Client: How can a minibinder grip a site that mixes exposed hydrophobic side chains with glutamates and many loop residues? My target is the N-lysine methyltransferase KMT5A.

Target sequence: MAPRRKQLDIAKDFVRNMEDRVGWFTVQETELKGRGVFASVDINAGDFLLEYGGELISGLEGERRELSIPSVFRFFFQHKEKTLCVDATKEVGANEKGVKLGRLVNHGSLNECNAKMKVVDVEGYKVALCLFAIKQIKKGEEILYDYGIKNLPWEVIILSY

Starting binder: MAERIFEELKESFKRYMKLQGFSDEKIEKFVKILRALVESIDEAWRVSKENPEYEEEYKDKTEEQIITTAKVMYHALRKILVKRNQ

Co-folded model of the target and the binder:
């Protein structure tokens, strides 16, 4: 049996190839959140899932773009004490291979999340945002992660008002 | 600190939600949520200085770094509210 590859290395390969995993996910309409990404196979804890694919820009440039044309497909994050943004407003893959699914993954509450966004530094290429499973995800389940509220009492913040 | 951040973000936030098509009534509810987010971050930061186990990530941050963190969370909040309320 060949040695099992580390999921971080697999993630880096997908990032470099600018592709989504084939056959792992479907896109479906949800009742309350628009489109969502659902597992088409059983997925193990720790598995690399998807890149949040888009244009990597500075947080300052991301803010400038937000003031011009707001978008739900800009993901702001911190890396090495700097704010960066992946702008997926234009679907990656219009002129590239299909890194199309990551931007469609919905936010989940603390108890709903089955995935976590991690910053992956792909040496010699770019800094990327990659989703990894934090527990087993069964076929048919929606992929959900925390967009960055970080276990604050977000249910009071988001659902009650 | 929370009031300063909230006032800095409030008008841009209202404009953003209006562009998304939300009513003034719903936007006022969202503004309350924004205030709650900012106040929660400020409180976690203040408490973490006295009780490091409460929120380890915040205990060593300067005010400027907490403001930066709050702005990142603000962007996450906007996405969540829009997707949940379309």
């Amino acid at each position: 049996m060949a040695p099992r590859r580390k999921q971080l290395d697999i993630a880096k390969d997908f990032v470099r190839n600018m592709e989504d995993r084939v056959g792992w996910f479907t896109v479906q309409e949800t009742e309350l959140k628009g489109r969502g990404v659902f597992a088409s196979v059983d997925i193990n804890a720790g598995d690399f899932l998807l890149e949040y694919g888009g244009e990597l820009i500075s947080g300052l440039e991301g803010e400038r773009r937000e003031l011009s044309i707001p978008s739900v497909f800009r993901f702001f994050f911190q890396h090495k004490e700097k704010t960066l943004c992946v702008d997926a407003t234009k679907e990656v893959g219009a002129n590239e291979k299909g890194v199309k699914l990551g931007r469609l993954v919905n936010h989940g509450s603390l108890n709903e999340c089955n995935a976590k966004m991690k910053v992956v530094d792909v040496e010699g290429y770019k800094v990327a945002l990659c989703l990894f499973a934090i527990k087993q995800i069964k076929k048919g389940e929606e992929i959900l992660y925390d967009y960055g509220i970080k276990n604050l009492p977000w249910e009071v913040i988001i659902l009650s008002y | 600190m929370a009031e300063r951040i909230f006032e800095e973000l409030k008008e841009s936030f209202k404009r953003y939600m209006k562009l998304q098509g939300f009513s003034d009534e719903k936007i006022e509810k969202f503004v309350k949520i924004l205030r709650a987010l900012v106040e929660s971050i400020d409180e976690a930061w203040r408490v973490s200085k006295e009780n490091p186990e409460y929120e380890e990530e915040y205990k060593d941050k300067t005010e400027e770094q907490i403001i930066t963190t709050a702005k990142v969370m603000y962007h996450a909040l906007r996405k969540i509210l829009v997707k949940r309320n379309q």

Consultant: It has to cover nonpolar surface while giving nearby polar groups partners or water. In this 86-residue binder, helix 3 supplies most of the interface, helix 1 touches target Pro70, and helix 2 meets target Leu152, Ile157 and Tyr161. All structures and binding effects here are computed, so experiments might show otherwise.

Client: With that as the template, what does Leu37Tyr + Gln65Phe do to the binder?

Consultant: It is predicted to bind far worse. Leu37 originally rests against target Leu152, and Gln65 hydrogen-bonds to target Glu81. The variant has no reliable pose; added bulk or the loss of that bond could be responsible.

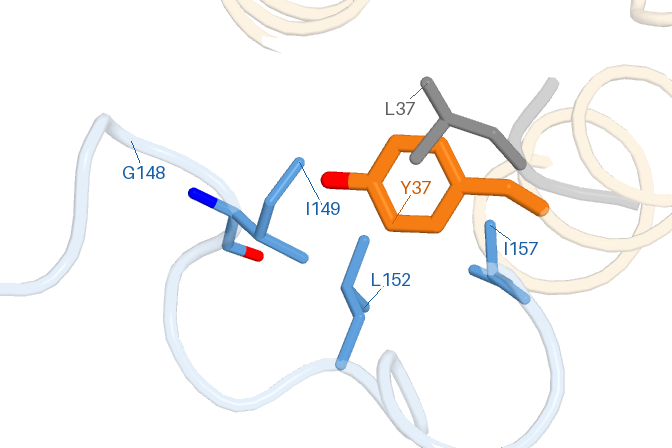
Leu37Tyr overlaid on the template's pose near target Leu152 and Ile157, with the old side chain gray, the new one orange and target residues blue. Each close-up shows one of several predicted models, with close polar atoms joined by dashes; the description keeps to bonds found in a majority of the models.

Client: What about His75Tyr?

Consultant: The predicted effect is neutral. Tyrosine keeps histidine's packing against target Glu63 and Phe76 but drops the hydrogen bond to Glu63, suggesting that bond is dispensable when a ring remains.

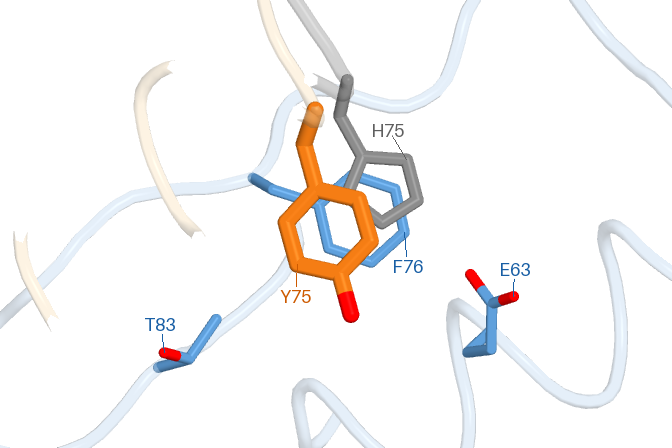
His75Tyr beside target Glu63 and Phe76.

Client: And Leu77Ser?

Consultant: It scores below the template. Leu77 only grazes target Ile149 and Ile157, yet with serine the pose becomes uncertain. Leucine may support the binder's own fold, since direct contacts explain little.

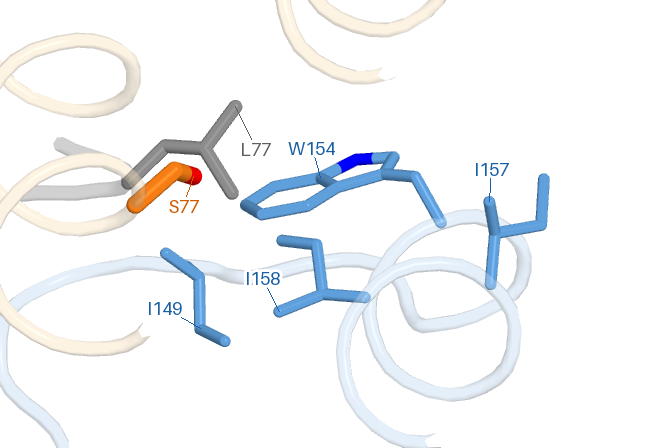
Leu77Ser near target Ile149 and Ile157.

Client: How does His75Met + Ala76Thr fare?

Consultant: It is predicted to diminish binding sharply. In the template, His75 meets target Glu63 and Phe76, while Ala76 sits against target Tyr147 and Gly148. Branched threonine might crowd that spot, but no dependable pose emerges and neither edit is isolated.

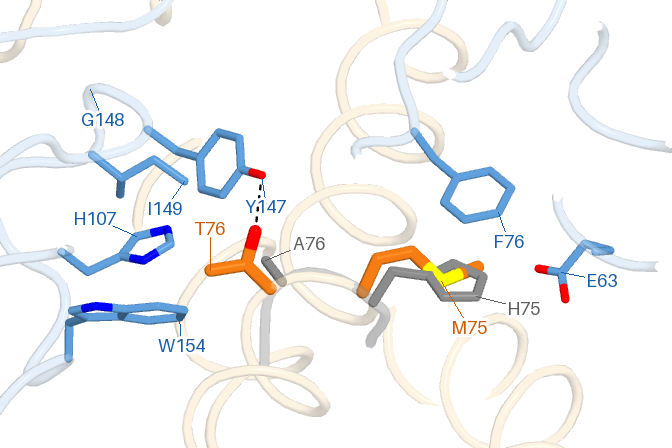
His75Met + Ala76Thr with target Glu63, Phe76, Tyr147 and Gly148.

Client: And Val72Tyr + Lys79Phe?

Consultant: The predicted effect is strongly negative. Binder Val72 normally touches target Phe77 and Gln78, and Lys79 lies against target Val72 and Tyr147. The aromatic replacements may be too bulky, though the variant cannot be placed reliably.

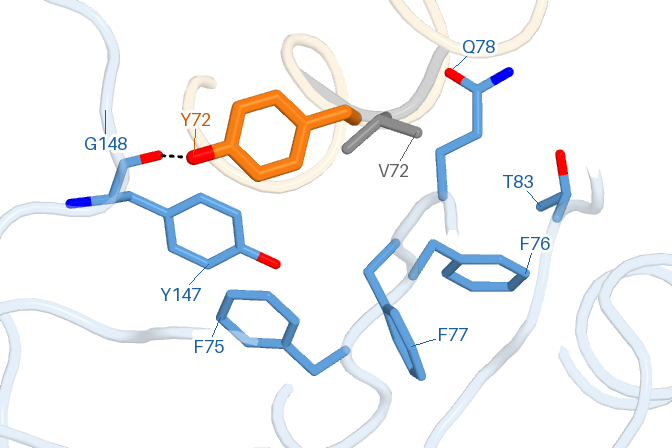
Val72Tyr near target Phe76, Phe77 and Gln78.

Client: What does Glu57Leu do?

Consultant: It scores level with the template. Neither side chain at this loop position holds a target contact. Binder Leu37 and Ser40 gain packing against target Trp154, without evident benefit.

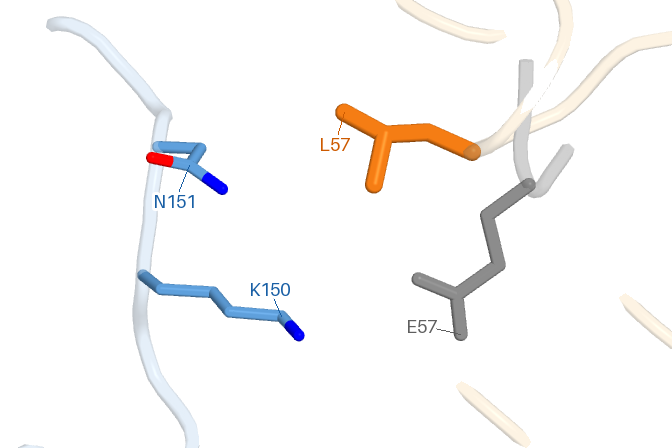
Glu57Leu with target Lys150 and Asn151.

Client: And Gln20Phe?

Consultant: It is predicted to bind far better and becomes the template. Gln20 in helix 1 merely brushes target Pro70, whereas phenylalanine covers target Pro70, Ser71 and Val72. The ring probably buries nonpolar loop surface that glutamine leaves exposed. Elsewhere, binder Ala76 picks up target Ile149, and binder Met73 leaves target Leu152.

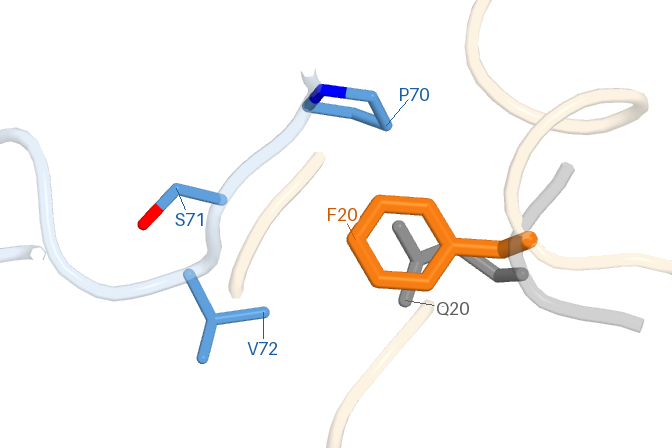
Gln20Phe beside target Pro70, Ser71 and Val72.

Client: What about Ala36Gln on this template?

Consultant: Predicted binding is essentially unchanged. Glutamine reaches from helix 2 to target Ile157, where alanine has no steady contact, so an added contact need not help.

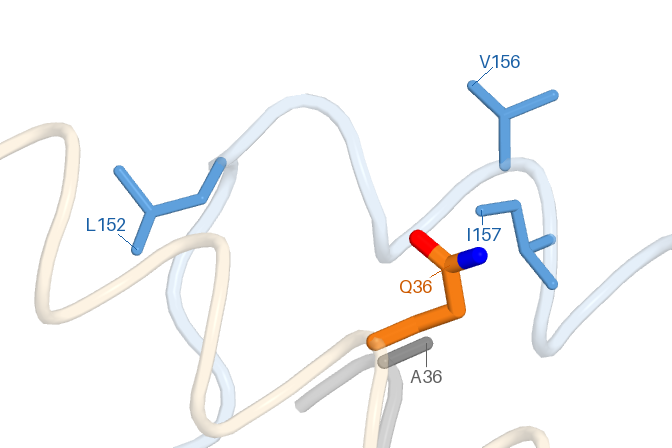
Ala36Gln near target Leu152 and Ile157.

Client: And Lys61Tyr + Gln65Arg?

Consultant: That variant scores far below the template. Loop position 61 has no lasting target contact either way. Arg65 hardly reaches target Glu81, losing glutamine's hydrogen bond. Geometry may matter more than opposite charge here, although Tyr61 could also contribute.

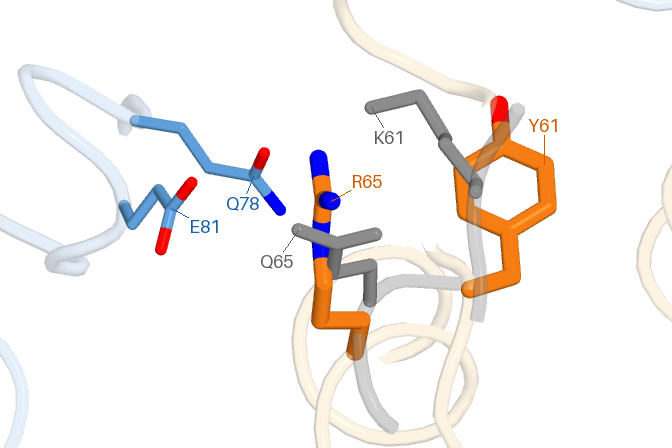
Lys61Tyr + Gln65Arg with target Gln78 and Glu81.

Client: How about Phe30Gln + Lys83Ile?

Consultant: The predicted effect is neutral. Position 30 stays off the interface. Ile83 keeps contact with target Val72 and trades lysine's hydrogen bond to target Asn106 for packing against target Lys33. Neighboring polar contacts also rearrange, so gains and losses may cancel.

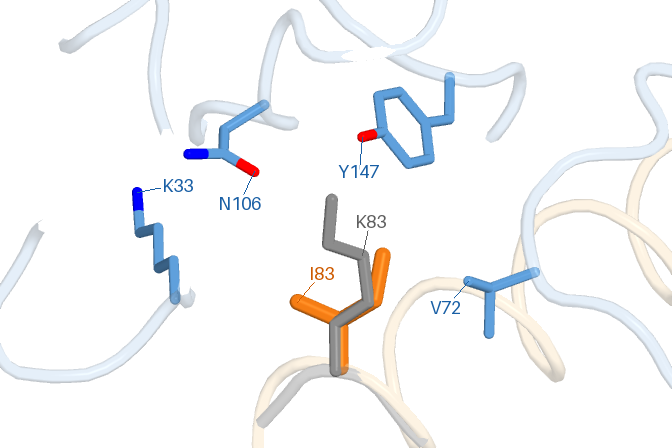
Lys83Ile among target Lys33, Val72 and Asn106.

Client: What does Gln65Thr do alone?

Consultant: It is predicted to diminish binding greatly. No trustworthy pose remains. Threonine is probably too short to replace glutamine's hydrogen bond to target Glu81, which fits the poor results of the variants carrying phenylalanine or arginine here.

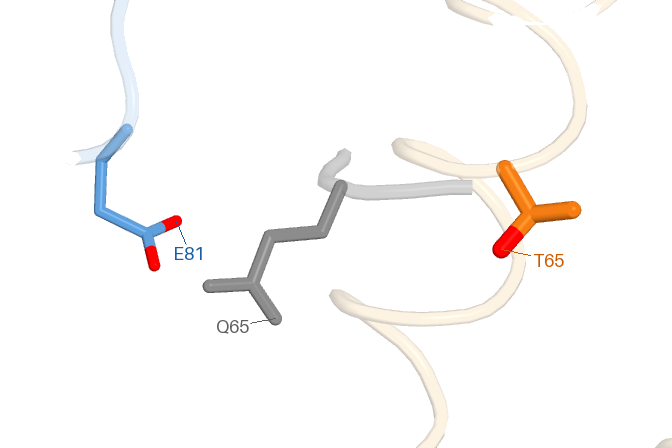
Gln65Thr overlaid on the template's pose near target Glu81.

Client: And Leu19Met?

Consultant: It scores about the same. Both side chains lean from helix 1 onto target Pro70, apparently offering equivalent nonpolar cover.

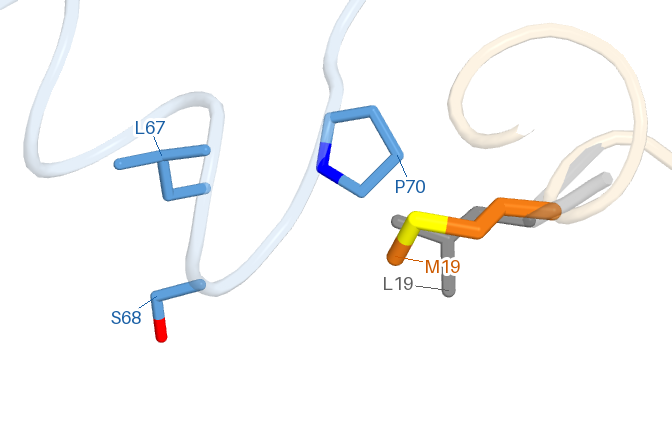
Leu19Met near target Leu67 and Pro70.

Client: What about Leu19Lys + Met73Gln?

Consultant: Predicted binding holds steady. Lys19 still touches target Pro70 and adds a hydrogen bond to the backbone of target Leu67. Gln73 only skims target Gly148 through Asn151, giving up methionine's packing against target Lys150. These changes may offset each other.

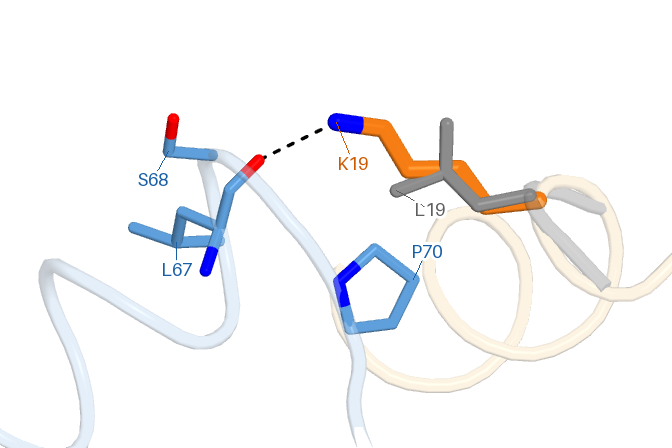
Leu19Lys with target Leu67, Ser68 and Pro70.

Client: And Ser40Asn?

Consultant: The predicted effect is negligible. Asparagine in helix 2 meets target Trp154, where serine has no stable contact, but the template still carries only Gln20Phe.

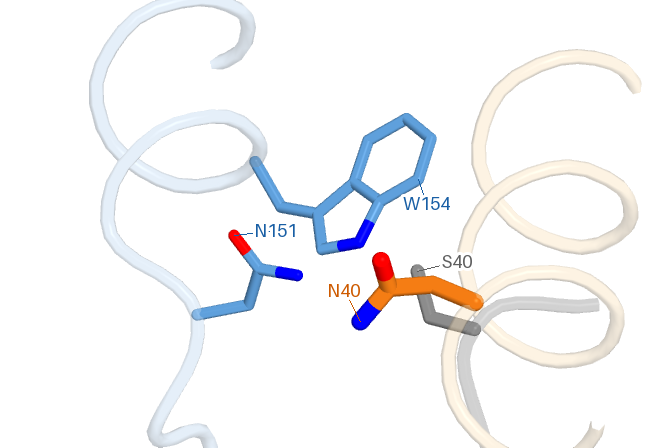
Ser40Asn near target Asn151 and Trp154.

Client: How does Arg15Tyr fare?

Consultant: It is predicted to boost binding and joins the template. Arg15 in helix 1 touches target Leu67 and hydrogen-bonds to its backbone. Tyrosine keeps only the packing, and binder Ala76 gains contact with target Gly148. An uncharged ring may suit the leucine better.

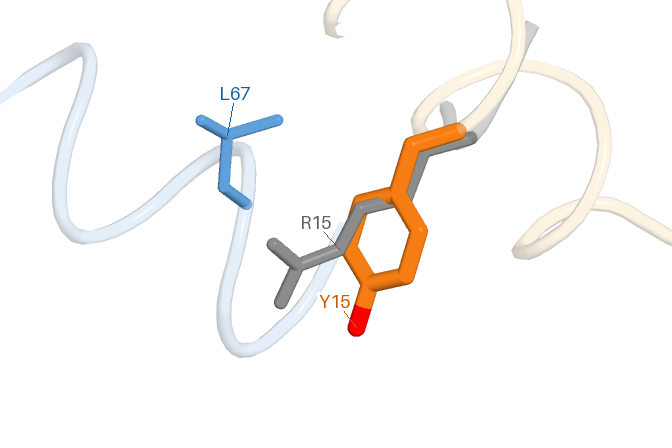
Arg15Tyr beside target Leu67.

Client: And Glu55Tyr?

Consultant: It is predicted to bind worse. Glutamate in this loop grazes target Asn151, and tyrosine grazes target Pro153 as well. Binder Ile41 and His75 even gain interactions, so the contacts do not explain the decline.

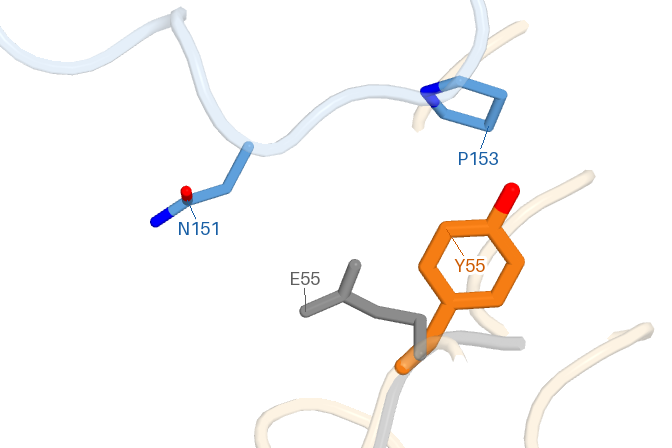
Glu55Tyr near target Asn151 and Pro153.

Client: What about Ile80Gln?

Consultant: It scores far below the template. Ile80 in helix 3 nestles among target His107, Tyr147 and Ile149. The variant's pose is uncertain, but a polar amide plausibly suits this largely nonpolar patch poorly.

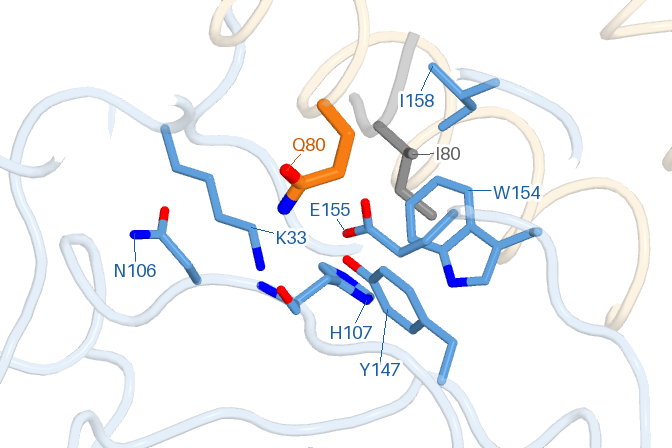
Ile80Gln with target His107, Tyr147 and Trp154.

Client: And Tyr16Ala + Lys79Ala?

Consultant: The predicted effect is positive, and both edits are kept. Ala16 retains target Pro70 but loses tyrosine's contact with target Glu66. Ala79 still meets target Val72 and Tyr147, without lysine's hydrogen bond to the backbone of target Arg74.

Binder His75 now hydrogen-bonds to target Glu63 and touches target Glu66, and binder Val72 gains target Phe76, while some packing on target Leu67 and Gln78 disappears, including Tyr15's. Smaller side chains may let the helices settle differently, but neither edit can be credited alone.

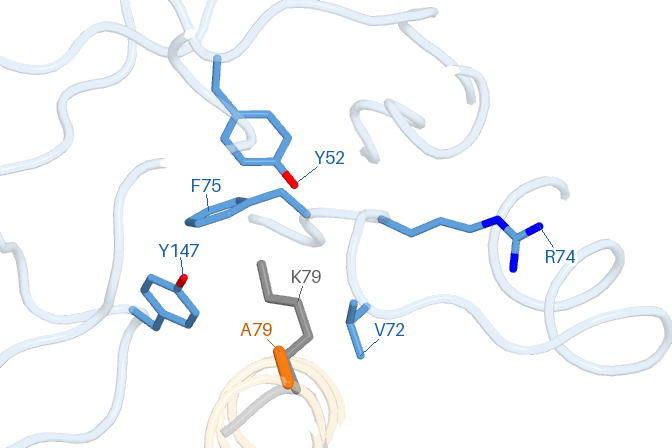
Lys79Ala near target Val72, Arg74 and Tyr147.

Client: Which design is best overall?

Consultant: The one carrying Arg15Tyr + Tyr16Ala + Gln20Phe + Lys79Ala. It is predicted to bind far better than the start, with a confidently modelled interface.

Final binder: MAERIFEELKESFKYAMKLFGFSDEKIEKFVKILRALVESIDEAWRVSKENPEYEEEYKDKTEEQIITTAKVMYHALRAILVKRNQ

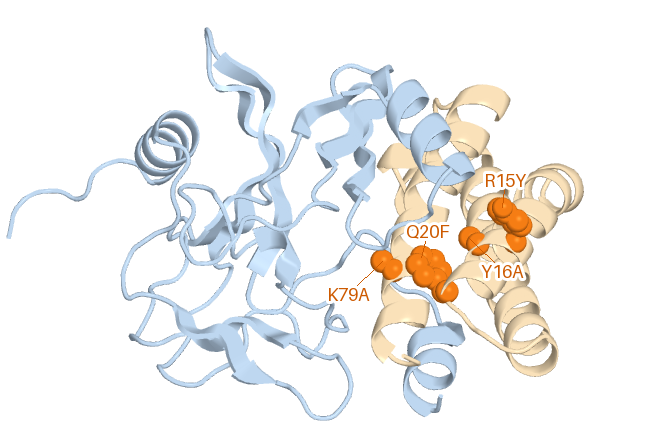
The final complex, with the target pale blue, the binder pale orange and side chains that differ from the start as orange spheres.

Client: So what does this target want from a binder?

Consultant: The predictions favor an aromatic ring at binder position 20, covering the target's Pro70 to Val72 loop. They also favor tyrosine at 15, though its contact does not persist, and alanines at 16 and 79 taken together. Position 19 accepts several long side chains. In helix 2, nonpolar Ile33 covers target Ile157 and Tyr161, and Leu37 covers target Leu152.

Along helix 3, they favor hydrophobic Ile80 against target Tyr147 and Ile149, leucine at 77, and glutamine at 65, although its bond to target Glu81 is not among the final design's steady contacts. Histidine or tyrosine serves at 75, and binder Arg78 pairs with target Glu66. Keeping binder Val72 and Ala76 compact looks prudent, on evidence from paired edits only.

The predictions argue against replacing Gln65, making 77 or 80 polar, or putting tyrosine at 55, and they show no reward for extra peripheral contacts at 36 or 40.